Fitting a nanobody to a bacterial ester cyclase

An aspartate that follows a proline in a surface loop is the landmark of this site on an ester cyclase from Hyphomicrobiales. A strand runs on from that loop, and a second acidic patch lies nearby. The binder is a nanobody of 122 residues. Every structure and every effect on binding described here comes from computation, not experiment.

Target sequence: MGASPIFPRLATTCSAPRPAPAHREEDTMTPNDARKRLLAFRSRLYVDHDLGAVDDYLHPEFESDSPLIASPGREAYRQFVRMLHEGLPDLCPVEQTILVEHDRMMAMTHWRATHTGPFLGVAGTGKTLTFKTADRYELRDRQLYRHWDVVDRLDASMAIGLLRPV

Starting nanobody: QVQLQESGGGLVQAGGSLRLSCAASGTINSIGRMGWYRQAPGKERELVASITSRGVTYYADSVKGRFTISRDNAKNTVYLQMNSLKPEDTAVYYCAVLVWLGDGEPAWVQYWGQGTQVTVSS

A model of the two together, with the target as the first chain:
């Protein structure tokens, strides 16, 4: 049978309320340290094409719930980024905002790239692509533990011929 | 505050060679990816070659085997060795350098050179 759908990992459970709050996590990263670590991860991975950042920054039990990634683990994430490097070798974060609250982080990024190589099954068109992403991360043990994203790719998909206006 | 100095363009016969250089100077925290783009009259700008700070390279199919990108991190300089030049390589070539500004916004800024003309005559 074929591969699992991109969205099989959405599960919602209702749990009883927690008892009295646990202690503050005084041994976790400060918000500023968490921000710097996320910036470093994203820079190594997307700008320097350093796929080793997956091993260095992602928790061994990391899972992503992203519609663009075939399955939730670190290896599928690495393969997706490898595809990005091949198709969009000049991918550039033109503008990025990172927000941190406790163990949760958001990266809001405006991207620019040239569609130079194969991307999503479409041979390079030479067209300039711009798109926006919002990536949510959760920390565990000072590592990136959970991720999901929103990717505004309508304009890029139309530019490369994956979608047409009706 | 970052300045790019491009050099090495000019007129050359088909089959000849040129070497482009681009040196970055100014207030530079760190440099990431460096590369070369070109734009011929009536065409969109295209990526020719890029090289990351760790030395990972990419080449457009049209130049593979003929062009070699390299960088000298101590001099903040990127080079494009262009061999076996063809009339189709005629374009203005632009250096592009991605500079890390720290944890401010934006975190990375791409700087562009002013362009250098490469003309390949038949």

Numbering is sequential along each chain, without an antibody numbering scheme. In the starting model, the binder's Arg33 in CDR1 and framework Tyr37 meet target Asp90. CDR2 faces target Asp48, His49 and Asp50, while CDR3 reaches across target Pro93 toward Leu39 and Gln96. Each step alters the running best, initially this starting design.

In comparison to the running best, the binder carrying T52K+R54N+W108I shows a large loss of predicted affinity. No reliable pose emerges. The substitutions remove the binder's Thr52, which hydrogen-bonds to the backbone of target Asp48; Arg54, which forms a salt bridge with target Asp50; and Trp108, which rests on target Ser43, Val47 and Pro93. Any of these losses could matter.

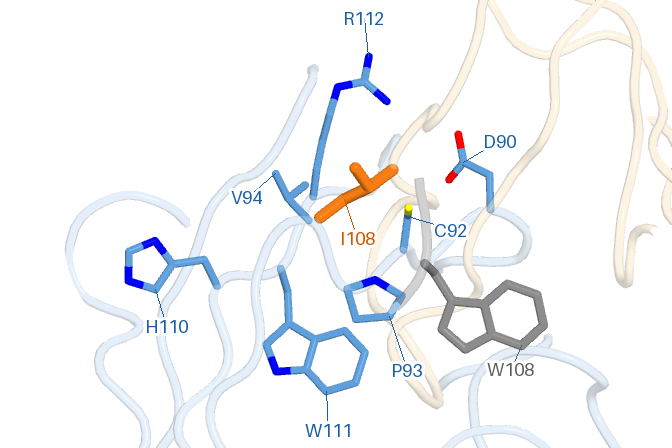
W108I laid onto the earlier pose near target Cys92, Pro93 and Val94, with the old side chain gray, the new one orange and target residues blue. The close-ups each come from a single predicted structure, whose polar contacts are dashed; only those that persist from model to model count as bonds in the text.

For S53Y+E105K+W108Y, the computed effect on binding is unfavorable. The nanobody adopts a different pose. Its residue 53 trades a hydrogen bond to target Asp48 for packing on Asp50, and Lys105 bonds to the backbone of target Val94. Binder Tyr108 lies against target Lys36, away from the patch that tryptophan covered.

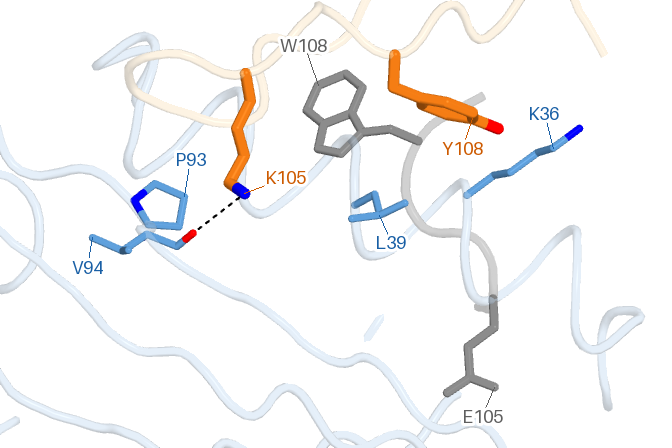
W108Y and E105K with target Lys36, Leu39, Pro93 and Val94, the old binder laid onto the new pose.

In terms of predicted binding, Y58L+A107L is a long step backward. The model cannot place the binder with confidence. Binder Tyr58 had packed on target Pro89 and Thr116, and leucine may be a poor replacement for its flat ring. Added bulk at binder position 107, which only grazed the target, could also contribute.

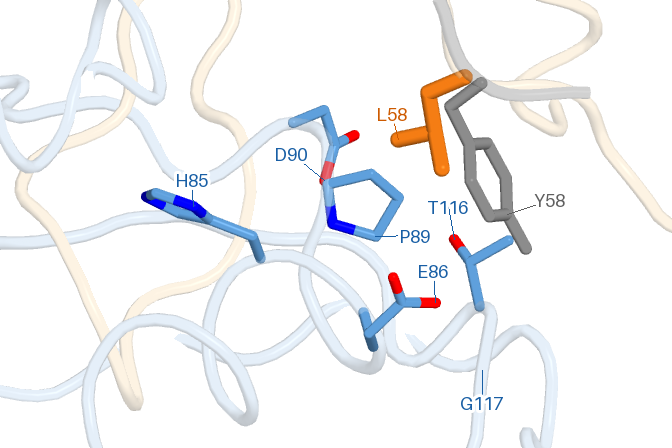
Y58L laid onto the earlier pose beside target Pro89 and Thr116.

The model says R33L+S53A+Y58F leaves the interface about as strong as before. Binder Leu33 still packs on target Asp90 but gives up arginine's hydrogen bonds to the backbone of Val47, Asp90 and Leu91. Binder Ala53 loses the bond to target Asp48, while Phe58 keeps both of tyrosine's packing partners. These hydrogen bonds and the tyrosine hydroxyl appear dispensable in this combination. Without a gain, the starting design stays.

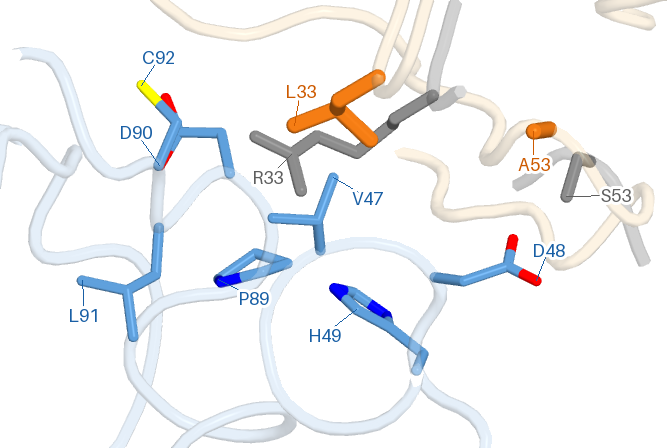
R33L and S53A with target Val47, Asp48, Asp90 and Leu91.

The modeled complex suggests that T52Y+D103V+E105S greatly loosens binding. No dependable pose is found. Binder Thr52 sat close against target Asp48 and His49, where a tyrosine may not fit, although the loss of binder Glu105's packing on target Gln96 and Thr97 could also count.

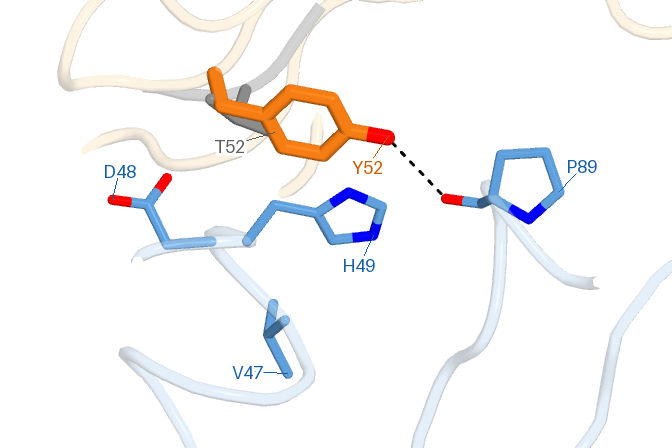
T52Y near target Asp48 and His49.

The G32E+R33S+V56L variant is predicted to bind much worse. It has no trustworthy pose to inspect. Binder position 32 lies near target Asp48, so glutamate there may be repelled, and serine at 33 offers little surface to target Asp90.

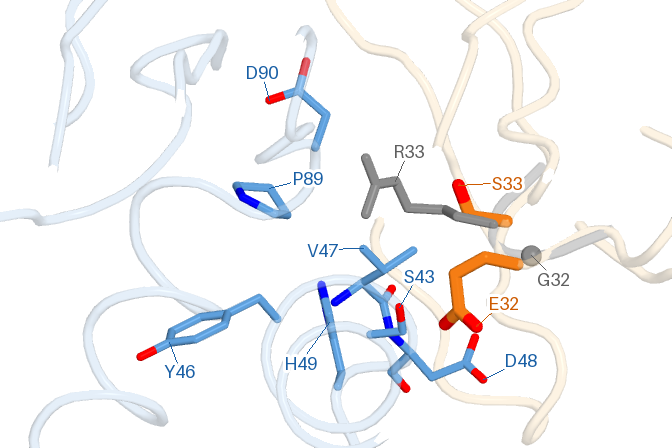
R33S and G32E laid onto the earlier pose near target Asp48 and Asp90.

Compared with the running best, the binder carrying R54M+D103E shows a steep drop in expected affinity. Its placement is uncertain. Binder Asp103 scarcely touched the target and keeps its charge as glutamate, so suspicion falls on the lost salt bridge from binder Arg54 to target Asp50, though the two substitutions are not separated.

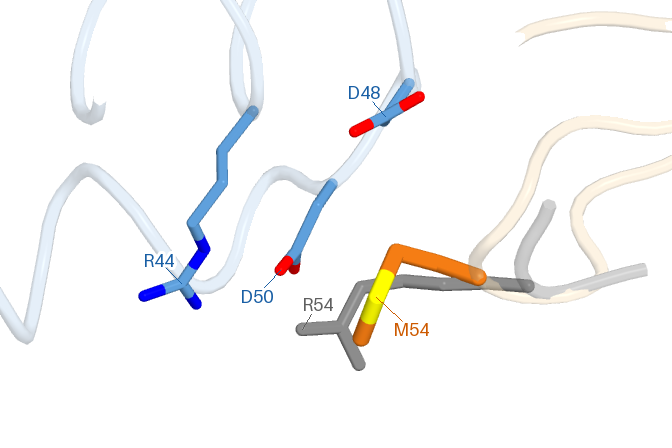
R54M with target Arg44, Asp48 and Asp50.

For Y58D+D103N+Q110V, the prediction is strongly unfavorable. The complex does not settle into a credible pose. Binder positions 103 and 110 made little or no contact, whereas Asp58 puts a small charged group where a ring covered target Pro89. Taken with the leucine and phenylalanine variants, this suggests that position 58 needs an aromatic side chain.

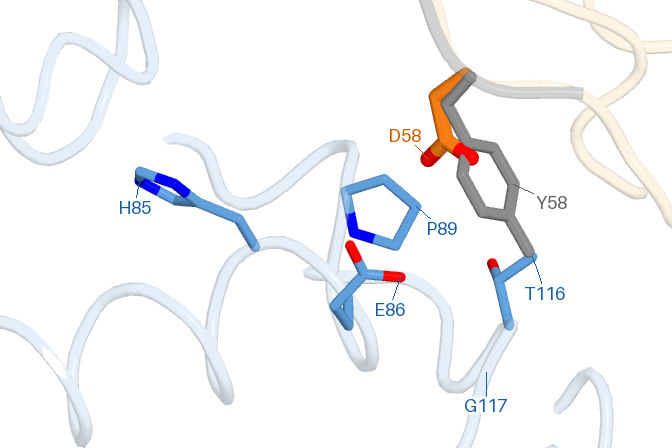
Y58D laid onto the earlier pose near target Glu86, Pro89 and Thr116.

In modeled binding, R33E+S53H+D103N falls far behind the running best. Again no convincing pose results. Binder Glu33 would face target Asp90 and several backbone carbonyls, a plausible source of repulsion, and His53 might crowd target Asp48.

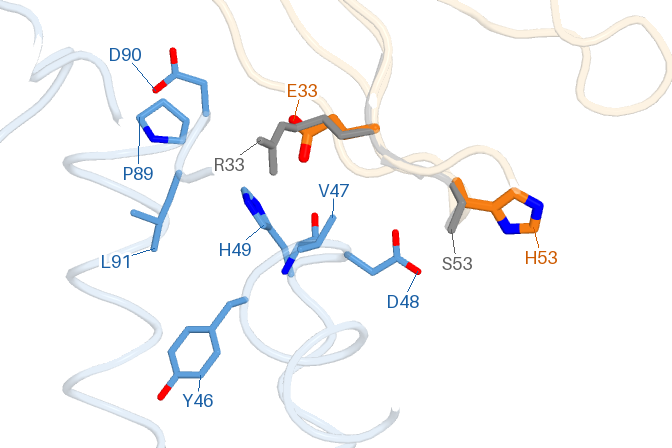
R33E and S53H laid onto the earlier pose near target Asp48 and Asp90.

The model says R33Y+P106L weakens the interface. Binder Tyr33 packs on target Asp90 and bonds to its backbone, but lacks arginine's bonds to Val47 and Leu91. Binder Leu106 only brushes target Gln96. Since leucine at 33 lost those bonds in a variant that held level, the contacts do not readily explain the decline.

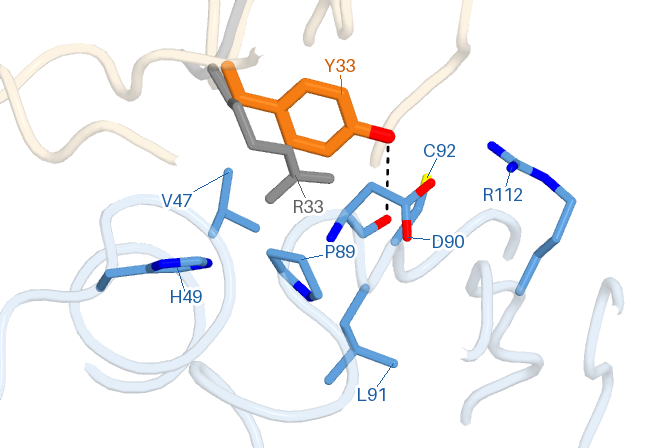
R33Y with target Val47, Pro89, Asp90 and Leu91.

The modeled complex suggests that P106L+A107T tightens binding. Two binder residues that hardly reached the target now engage it: Leu106 packs on target Leu39, and Thr107 packs on target Pro93 and hydrogen-bonds to its backbone. Binder Glu105 loses its packing on target Thr97. P106L also appeared in the previous step, so its value may depend on its partners. This variant becomes the running best.

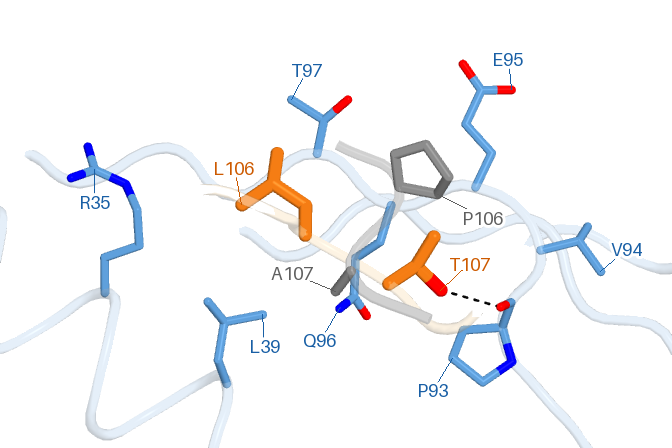
A107T and P106L with target Leu39, Pro93 and Val94.

The R33F+L98Q+L106T variant is computed to bind better. Binder Phe33 packs on both Pro89 and Asp90 of the target. Binder Gln98 keeps leucine's contact with target Cys92 and adds a hydrogen bond to the Asp90 backbone, perhaps taking over a duty of the old arginine. Binder Thr106 leaves target Leu39 to hydrogen-bond with Gln96, and Trp108 gains a backbone-to-backbone bond with target Pro93. All three substitutions are carried forward and share the credit.

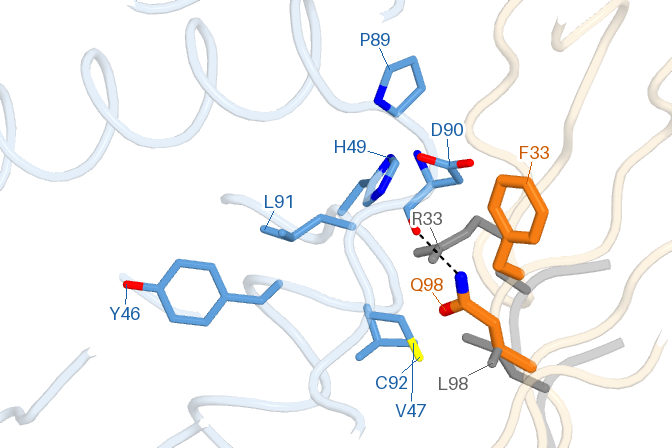
R33F and L98Q with target Pro89, Asp90 and Cys92.

Relative to the new running best, the binder carrying G104T+W108F shows a large loss of predicted affinity. Binder Phe108 still packs on target Ser43, Val47 and Pro93, but the hydrogen bonds to Ser43 and the Pro93 backbone disappear. Binder Thr104, like glycine, only skims target Arg35, yet it may restrict the loop's shape. Binder Thr106 also stops packing on target Gln96, hinting at a wider disturbance of CDR3.

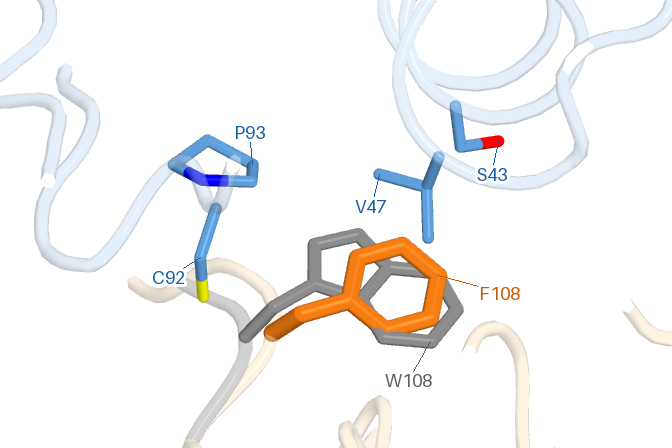
W108F with target Ser43, Val47 and Pro93.

For Q98Y+T106N, the computed verdict is unfavorable. Binder Tyr98 makes the same contacts as glutamine, but Asn106 loses threonine's hydrogen bond to the backbone of target Gln96. Binder Trp108 loses its backbone bond to target Pro93, and Tyr37 its packing on target Asp90. New salt bridges, from binder Glu44 to target Lys127 and binder Arg54 to target Asp48, apparently do not compensate.

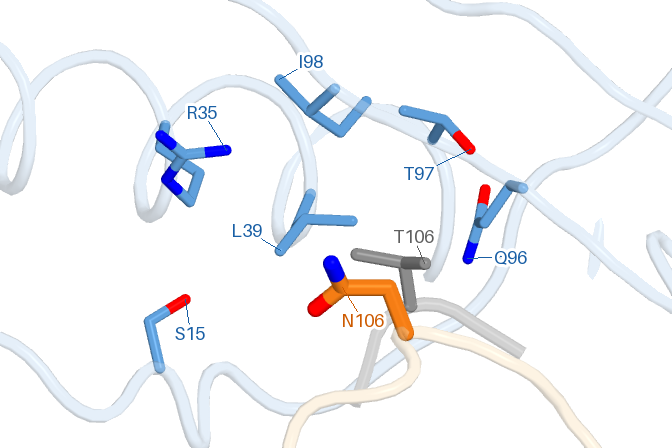
T106N near target Leu39, Gln96 and Thr97.

In terms of predicted binding, W100Y+T107Q is an improvement over the running best. The pose shifts, and binder Tyr100 has no steady contact, whereas tryptophan packed on target Leu39. Binder Gln107 packs on target Glu95 and Gln96 and pairs its backbone with Val94. Binder Glu105 now pairs with the backbone of target Gln96, despite approaching the like charge of Glu95, while Thr106 gives up a backbone bond there. Closer pairing of CDR3 with the target strand plausibly outweighs the losses, and both substitutions are kept.

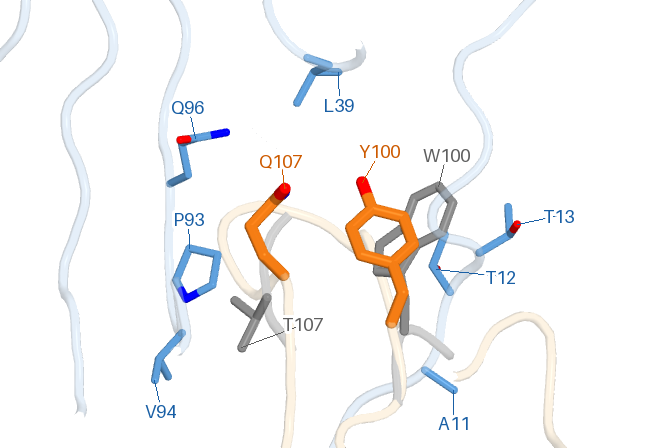
T107Q and W100Y with target Leu39, Val94 and Gln96, the old binder laid onto the new pose.

The best design overall therefore carries R33F+L98Q+W100Y+P106T+A107Q. It has a confidently modeled interface and is predicted to bind far better than the start.

Final nanobody: QVQLQESGGGLVQAGGSLRLSCAASGTINSIGFMGWYRQAPGKERELVASITSRGVTYYADSVKGRFTISRDNAKNTVYLQMNSLKPEDTAVYYCAVQVYLGDGETQWVQYWGQGTQVTVSS

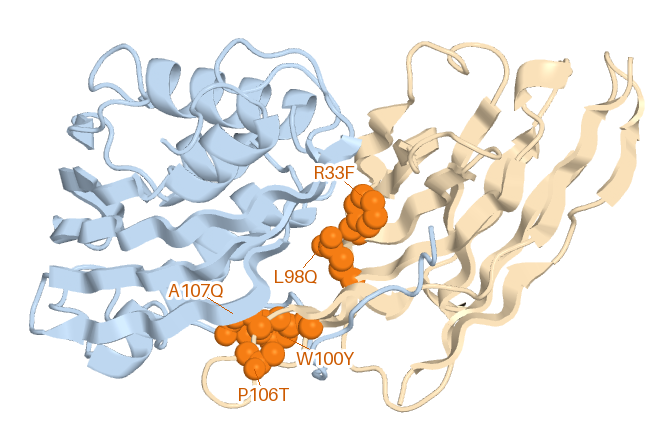
The whole final complex, with the target pale blue, the binder pale orange and side chains that differ from the start as orange spheres.

The predictions favor a binder that holds three parts of this target, although the grouped substitutions leave individual contributions uncertain. At target Pro89 and Asp90, they favor an aromatic ring at binder position 58, phenylalanine at 33 accompanied by glutamine at 98, and Tyr37 bonded to the aspartate. At target Asp48 to Asp50, they favor a compact threonine at binder position 52, a small residue at 53 and arginine at 54. Along target Pro93 to Thr97, they favor CDR3 backbone pairing through binder Glu105, Gln107 and Trp108, with the tryptophan covering target Val47 and Pro93. They argue against bulk at binder positions 52 and 53, acidic residues at 32, 33 or 58, loss of the charge at 54, and smaller replacements for Trp108.